# Shaping a minibinder against a DUF7878 domain-containing protein

The target, a DUF7878 domain-containing protein from Actinomycetes (possibly one domain of it): MTEVELVYDRLRTDDLRGTTQADYLVAFDAHIRLLEGDEVIYDEAGFPVVELARSLRIWLGDPGESDFEFDSMSYEEPGAIAIRNTPAGWVFGSVFAPSVWTNPAEWRAVDECCRHFIARVEADLDGLGLDPGDVLR

The starting design, an 83-residue minibinder: NFLEEIEKFMKEKIEKFREVLKKNADDESLRLLIRKLIKNFEIFLVGNVSDDDQAKIEAFFKDKESLEIVEDRAFKLMKEMLK

Predicted starting complex, target first:
Amino acid sequence: MTEVELVYDRLRTDDLRGTTQADYLVAFDAHIRLLEGDEVIYDEAGFPVVELARSLRIWLGDPGESDFEFDSMSYEEPGAIAIRNTPAGWVFGSVFAPSVWTNPAEWRAVDECCRHFIARVEADLDGLGLDPGDVLR
Amino acid sequence: NFLEEIEKFMKEKIEKFREVLKKNADDESLRLLIRKLIKNFEIFLVGNVSDDDQAKIEAFFKDKESLEIVEDRAFKLMKEMLK
């Protein structure tokens, strides 16, 4: 079983100017990667990882198991990160790398991947002295 | 031309995210958002137009004076819509 991961590094914090939720969602960028085992499915520099964590947290709180399409304040179209339910299972991908999607997985794998990513973002926000619950609400 | 398209796109984004954006966001954060959105709009356009039009789009987005006008107008639009 090949694990799907959302990981990031090089979190930038130097653009933070204010103290509202919008200020926090706009200010933080990182190098994100969507991985399946050793394969990089999608990577992007300057990605709004805090905004993604918020969007995933809201999506996971929805009782329905609808598809996820990341709809960012800063992207023209949704789907920079996408998680879609197919007859074979759940797949991860990006509209910016449309030829490669992950192998189908069970919902539990999706839930674990997303919650792990959210927890990483929450830990980084806490390390910056911010309340992750307020930023991500 | 591109100005009108960017402003239409900006109106759609501001309205969709009004509840997050609506009060006490720092002006510099809003300008940063506008710069990111304009940059990503260029990337979107380049990927979705003919080869002949790609050069025109790239030239527009490299012209610093044109971008400053677009950014200032987008910022004024955002502030007005968020009142």

The site on the target combines a helical patch, including Ala22, Asp23 and Val26, with a loop running from Asp71 to Glu77. It offers acidic side chains and exposed backbone alongside the hydrophobic Val26 and Met73. The binder meets it with helix 1, helix 2 and their connecting loop.

All structures and binding outcomes here come from computation, not measurement. Each step mutates the working design, meaning the best binder so far, and is compared with it.

## Step 1: Lys13Tyr

Problem: What happens when Lys13Tyr puts an aromatic ring on helix 1?

Solution: The mutation is predicted to be severely damaging. Lys13 forms a salt bridge with target Asp71 and hydrogen bonds to the backbone of target Ser72 and Tyr75. With tyrosine, no reliable complex emerges, perhaps because a rigid ring cannot fit where the flexible lysine reaches. Lys13 stays.

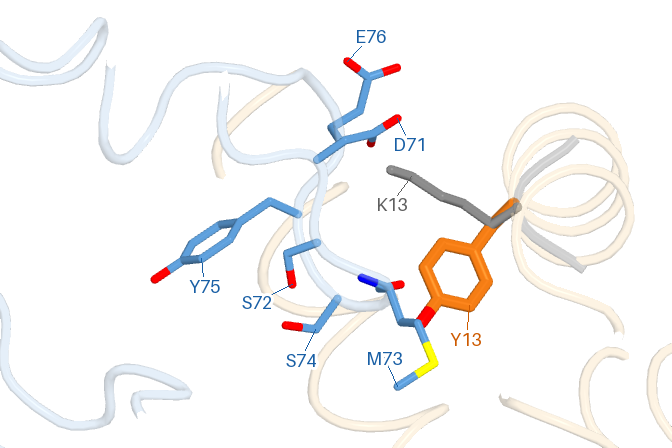
Lys13Tyr overlaid on the earlier pose, with the old side chain gray, the new one orange and target Asp71 through Glu76 blue. Each close-up shows one of several predicted models, with close polar atoms joined by dashes; the text goes by what most predictions agree on, which may be fewer bonds.

## Step 2: Val20Ile and Leu37Ile

Problem: How does the binder respond to Val20Ile in helix 1 and Leu37Ile in helix 2?

Solution: The pair is predicted to improve binding. Ile20, one carbon larger than valine, keeps target Ala22 and also reaches target Leu25. Ile37 stays against target Ser74 but gives up target Met73. The added hydrophobic packing may explain the gain, although neither mutation is tested alone. Both enter the working design.

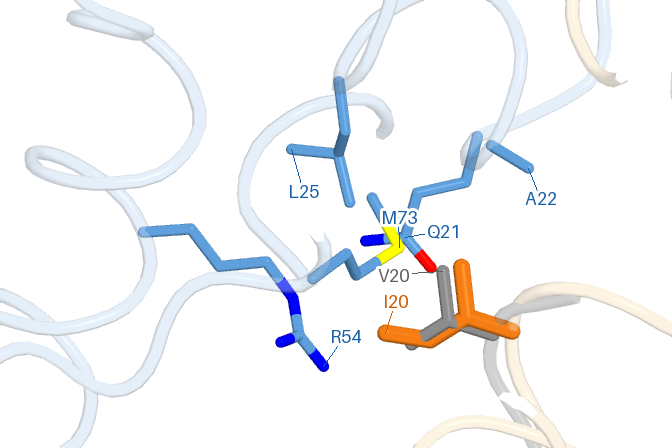
Val20Ile beside target Ala22, Leu25 and Met73.

## Step 3: Leu32Arg and Leu33Lys

Problem: Leu32Arg and Leu33Lys add positive charge to helix 2. What follows?

Solution: A large predicted loss follows, and both leucines remain. Leu32 lies against target Asp15 and Val26, while Leu33 covers target Val26, Met73 and Ser74. The variant cannot be placed with confidence. Even on an acidic target, burying charges against a hydrophobic patch is probably costly.

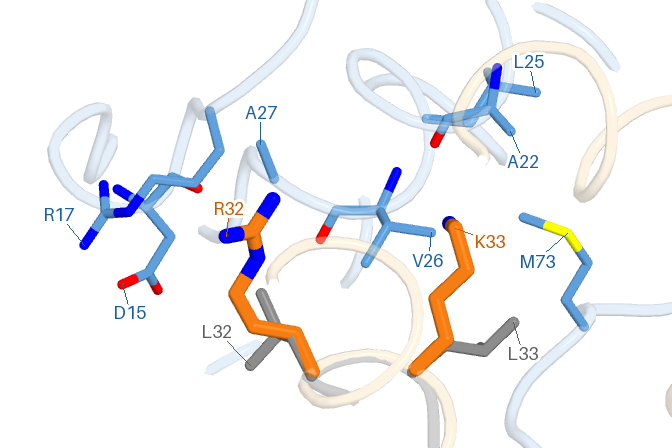
Leu32Arg and Leu33Lys superimposed on the earlier pose, near target Asp15, Val26 and Met73.

## Step 4: Phe44Leu

Problem: Does it matter if Phe44Leu removes a ring from helix 2?

Solution: The change is predicted to be neutral. Leucine rests against target Glu76 as phenylalanine does, so this contact appears not to require an aromatic ring. The working design keeps Phe44.

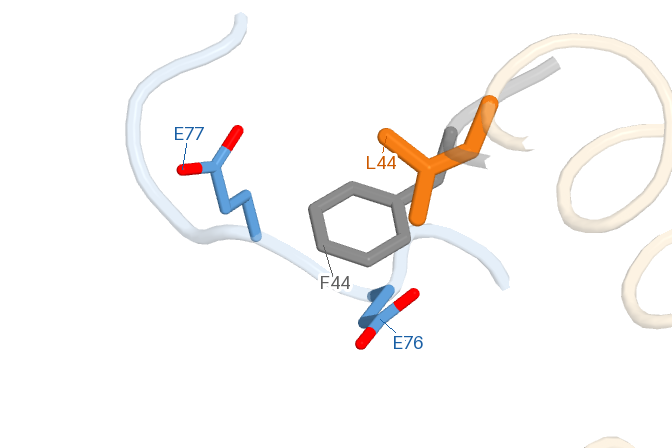
Phe44Leu next to target Glu76 and Glu77.

## Step 5: Phe17Leu and Ser29Thr

Problem: What comes of pairing Phe17Leu in helix 1 with Ser29Thr in helix 2?

Solution: Together they are predicted to impair binding and are dropped. Phe17 spans target Asp71, Ser72 and Met73, whereas leucine reaches only the methionine, and binder Lys13 loses its salt bridge. Thr29 preserves the hydrogen bond to target Asp23 and adds contact with target Val26. The missing ring therefore seems the likelier cause, though it is not isolated.

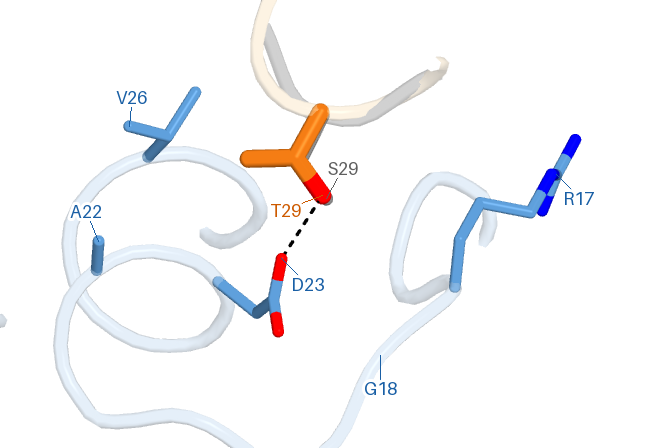
Ser29Thr with target Arg17, Asp23 and Val26.

## Step 6: Leu33Val and Asn40Leu

Problem: How do Leu33Val and Asn40Leu, both in helix 2, fare?

Solution: They are predicted to be highly deleterious, leaving no dependable binding pose. Valine shortens the side chain covering target Val26 and Met73, and leucine cannot reproduce the hydrogen bond from Asn40 to the backbone of target Ser74. Either could be responsible, and neither is kept.

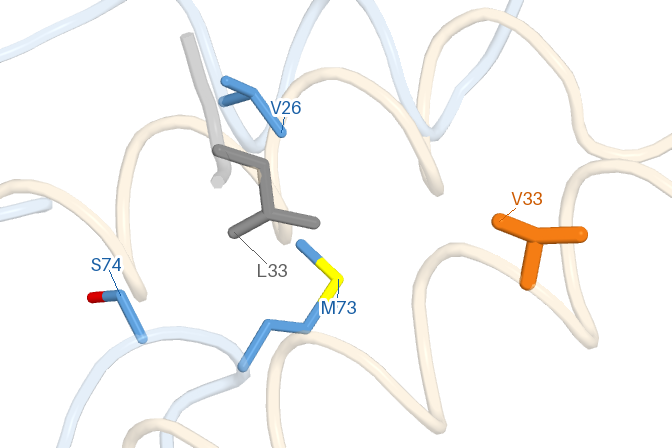
Leu33Val laid over the earlier pose, with target Val26, Met73 and Ser74.

## Step 7: Asp26Glu

Problem: Asp26Glu lengthens an acidic side chain in the binder's loop. What is the effect?

Solution: It is predicted to be harmless. Glutamate retains the contact with target Arg17 and the backbone hydrogen bond to target Asp23, which needs no particular side chain. Extra packing against that aspartate brings no clear benefit, so Asp26 stays.

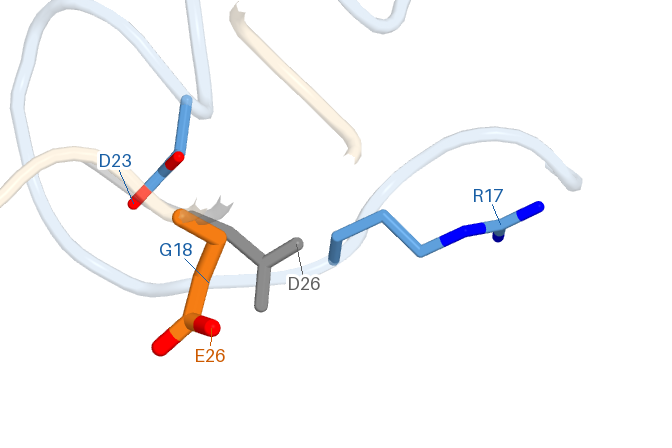
Asp26Glu near target Arg17, Gly18 and Asp23.

## Step 8: Asn40Ala

Problem: What does Asn40Ala do by itself in helix 2?

Solution: It is predicted to be very harmful, and no convincing complex forms. Alanine lacks both the amide that bonds to the backbone of target Ser74 and much of the bulk that meets target Tyr75. This suggests that Asn40, which is retained, is an anchor whose loss could also explain step 6.

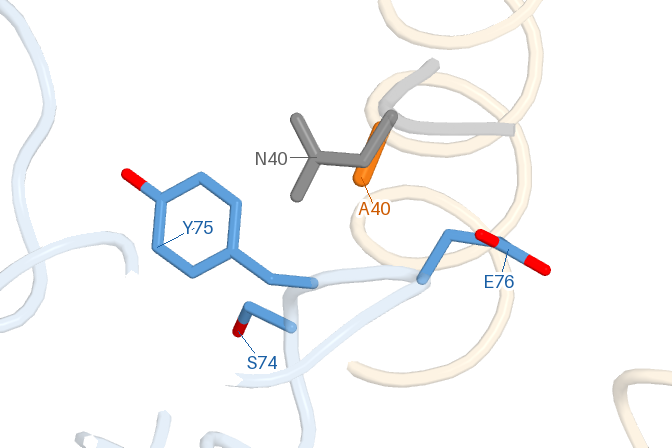
Asn40Ala facing target Ser74, Tyr75 and Glu76.

## Step 9: Lys13Gln

Problem: Lys13Gln trades a charge on helix 1 for an amide. How does it compare?

Solution: Glutamine is predicted to be tolerated. The salt bridge to target Asp71 disappears, but Gln13 bonds to the backbone of target Ser72 and Met73. Taken with step 1, this suggests that a slender hydrogen-bond donor matters more here than charge. The working design is unchanged.

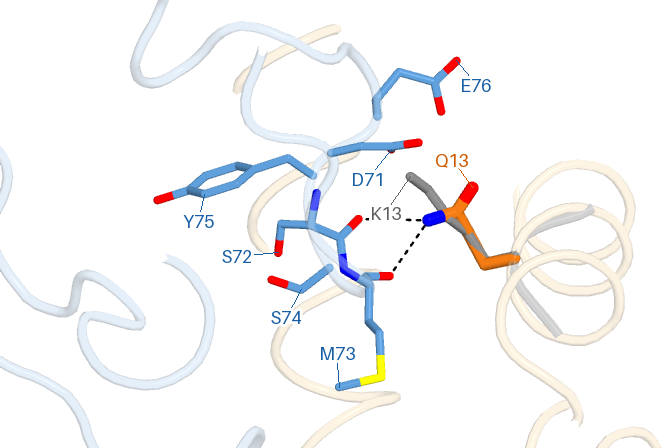
Lys13Gln against the target loop from Asp71 to Glu76.

## Step 10: Phe44Tyr

Problem: What if Phe44Tyr adds a hydroxyl to helix 2?

Solution: Predicted binding is about the same. Either ring leans on target Glu76, and the hydroxyl finds no hydrogen-bond partner on the target. Binder Phe9 picks up target Tyr75 without evident advantage, so Phe44 remains.

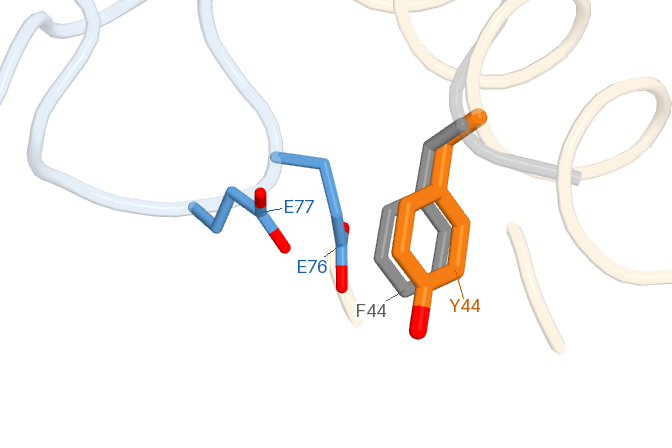
Phe44Tyr alongside target Glu76 and Glu77.

## Step 11: Phe41Leu and Phe44Ile

Problem: Phe41Leu and Phe44Ile make two helix 2 positions aliphatic. What results?

Solution: The result is a large predicted loss, and the pair is discarded. Both rings contact target Glu76, and without them the binder's placement is uncertain. Since position 44 accepts leucine, suspicion falls on losing Phe41, though isoleucine's branching near the backbone could also matter.

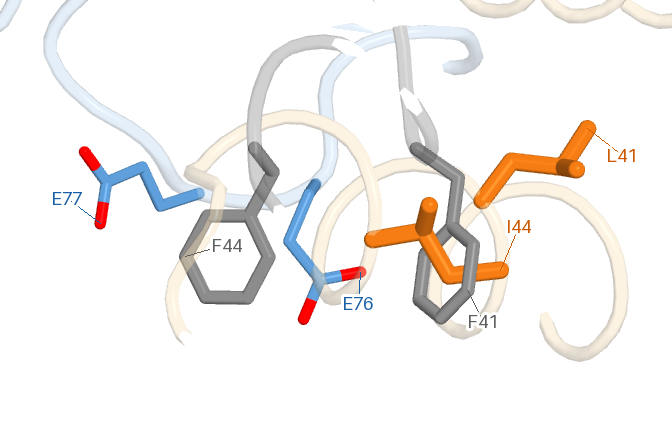
Phe41Leu and Phe44Ile mapped onto the earlier pose, by target Glu76 and Glu77.

## Step 12: Asn24His

Problem: How does Asn24His in the binder's loop turn out?

Solution: It is predicted to be deleterious, so Asn24 stays. Asparagine only grazes target Thr20, whereas His24 packs against it and makes a backbone hydrogen bond. These added contacts do not explain the loss.

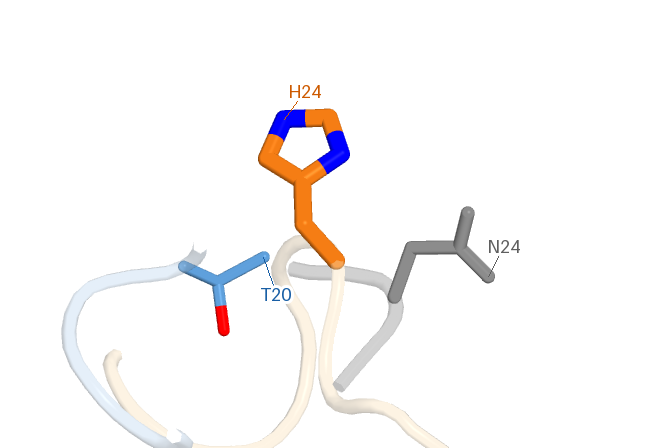
Asn24His beside target Thr20.

## Step 13: Ala25Gly and Leu32Tyr

Problem: What happens with Ala25Gly in the loop and Leu32Tyr in helix 2?

Solution: The combination is predicted to be harmful and is set aside. Position 32 leaves target Asp15 and Val26 for target Arg17, while binder Asp26 and Ser29 lose their hydrogen bonds to target Asp23. Glycine also sheds light contacts with target Ala22 and Asp23. The bulky ring, a looser loop or both may shift this end of the binder.

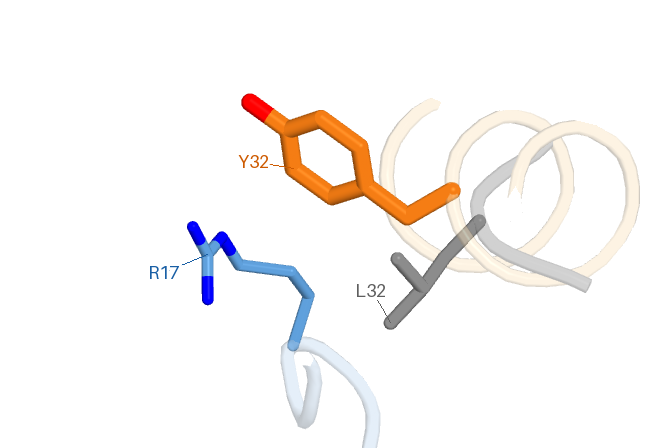
Leu32Tyr near target Arg17, with the old binder laid onto the new pose.

## Step 14: Lys13Tyr and Leu21Val

Problem: Does Lys13Tyr behave differently when Leu21Val joins it on helix 1?

Solution: No, the pair is predicted to be severely damaging and is rejected. Leu21 only brushes target Ala22 and Met73, while Lys13 bonds to the target loop. No trustworthy pose emerges, and step 1 suggests that tyrosine alone is enough to cause this.

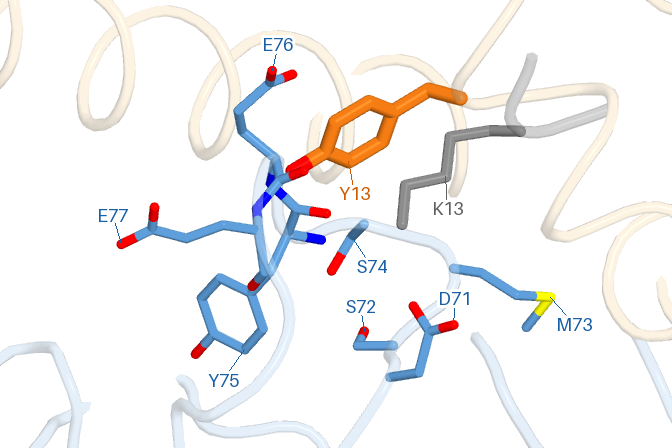
Lys13Tyr set onto the earlier pose, with target Asp71 through Glu77.

## Step 15: Ala25Gln and Asn40Phe

Problem: Where do Ala25Gln in the loop and Asn40Phe in helix 2 lead?

Solution: They lead to a steep predicted loss, with no well-defined complex. Ala25 hardly meets the target, but Asn40 bonds to the backbone of target Ser74, as phenylalanine's ring cannot. Losing the amide again is the likely cause, although glutamine may contribute. Neither is adopted.

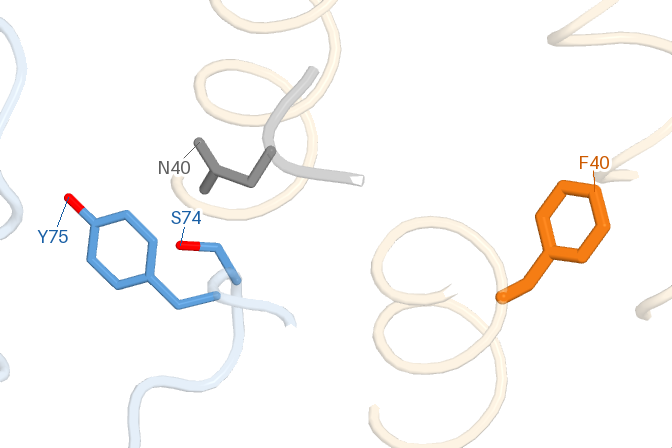
Asn40Phe overlaid on the earlier pose, beside target Ser74 and Tyr75.

## Step 16: Leu32Ile

Problem: Leu32Ile moves a side-chain branch on helix 2. Does that make a difference?

Solution: The swap is predicted to be neutral. Isoleucine touches target Asp15 and Val26 just as leucine does, consistent with a preference for a medium-sized hydrophobic residue. Leu32 stays.

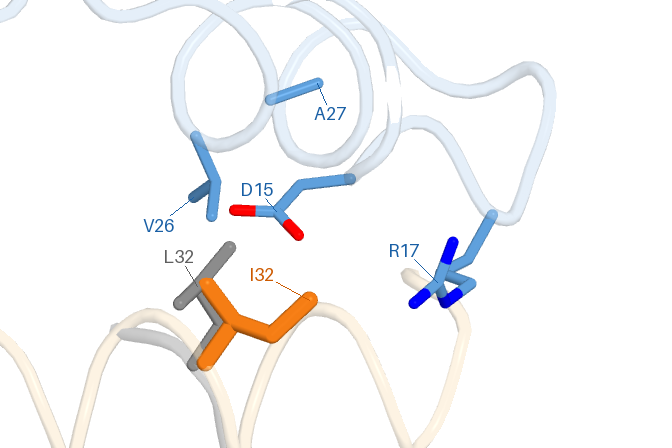
Leu32Ile among target Asp15, Arg17, Val26 and Ala27.

## Step 17: Leu32Ala and Leu33Val

Problem: What about smaller side chains on helix 2, with Leu32Ala and Leu33Val?

Solution: These are predicted to impair binding greatly, and the binder finds no reliable position. Both leucines cover target Val26, and Leu33 also reaches target Met73, so shortening them probably leaves this patch poorly packed. The two effects cannot be separated, and the leucines are kept.

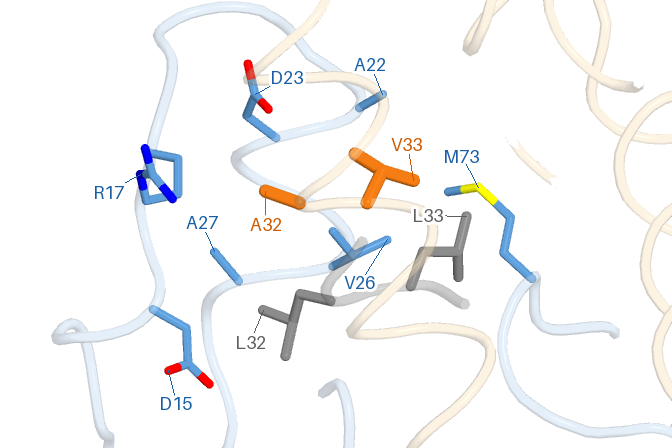
Leu32Ala and Leu33Val around target Asp15, Val26 and Met73.

## Step 18: Glu12Lys and Ile43Lys

Problem: Glu12Lys and Ile43Lys add positive charge to helices 1 and 2. What follows?

Solution: The pair is predicted to be advantageous and is carried forward. Neither original residue contacts the target steadily. Lys43 now forms a salt bridge with target Glu44, Lys12 skims target Glu76, and binder Phe9 gains target Ser74 and Tyr75. Complementary charge at the rim plausibly helps, though the credit cannot be divided.

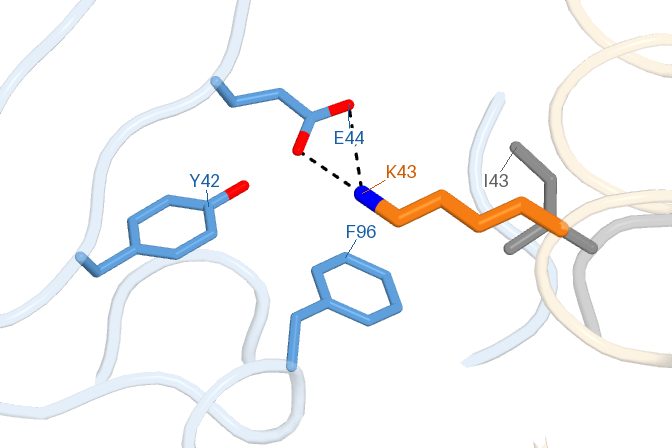
Ile43Lys with target Tyr42, Glu44 and Phe96.

## Step 19: Ile14Arg

Problem: How does Ile14Arg in helix 1 affect the design?

Solution: It is predicted to be beneficial and joins the working design. Neither side chain contacts the target steadily, so the effect is presumably indirect. Binder Lys12 gains a salt bridge to target Glu77, Ile20 reaches target Met73, and Lys16 exchanges its salt bridge with target Asp71 for a bond to that residue's backbone. Binder Lys13 and Phe17 lose some packing.

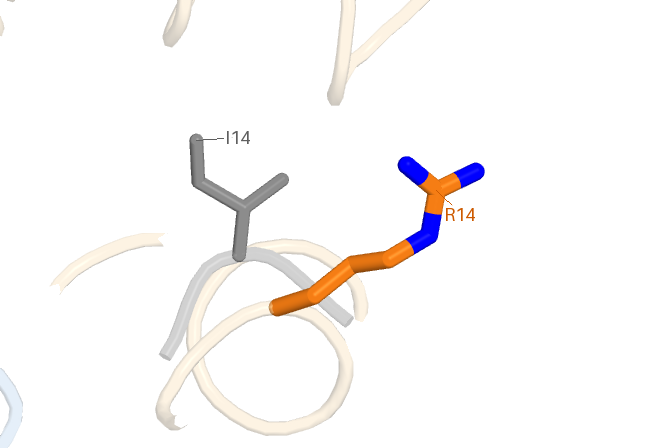
Ile14Arg, with no target residue close enough to draw.

## What this target wants

The best design carries Glu12Lys, Ile14Arg, Val20Ile, Leu37Ile and Ile43Lys, for a large predicted gain over the start.

Its sequence: NFLEEIEKFMKKKREKFREILKKNADDESLRLLIRKIIKNFEKFLVGNVSDDDQAKIEAFFKDKESLEIVEDRAFKLMKEMLK

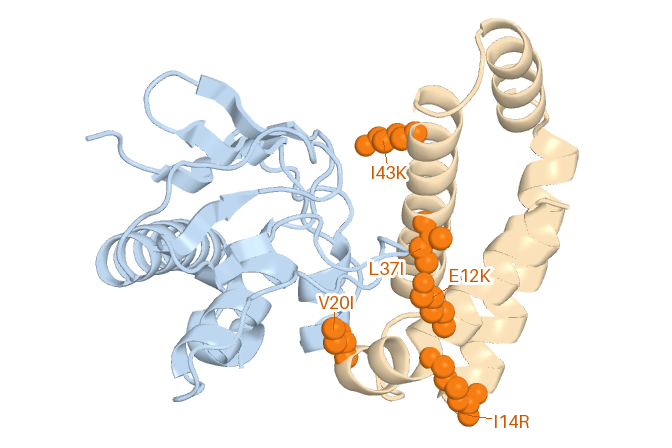
The whole final complex, with the target pale blue, the binder pale orange and side chains that differ from the start as orange spheres.

The predictions favor a hydrophobic center over target Leu25, Val26 and Met73. On the binder, that means leucine or isoleucine at 32 and, judging from paired mutations, Leu33, Phe17 and Ile20, with Ile37 alongside.

They also favor hydrogen bonds to the backbone of the target loop, supplied by binder Asn40 and by lysine or glutamine at 13. At the rim, Lys12 and Lys43 together complement target Glu77 and Glu44, while binder Arg14 appears to help indirectly. Binder position 44 accepts phenylalanine, leucine or tyrosine, and position 26 takes either acidic residue.

The predictions argue against tyrosine at binder position 13, histidine at 24, replacing Asn40, charging or shrinking Leu32 and Leu33 together, and removing both rings at 41 and 44. Added positive charge seems to suit the acidic rim, provided the center stays hydrophobic.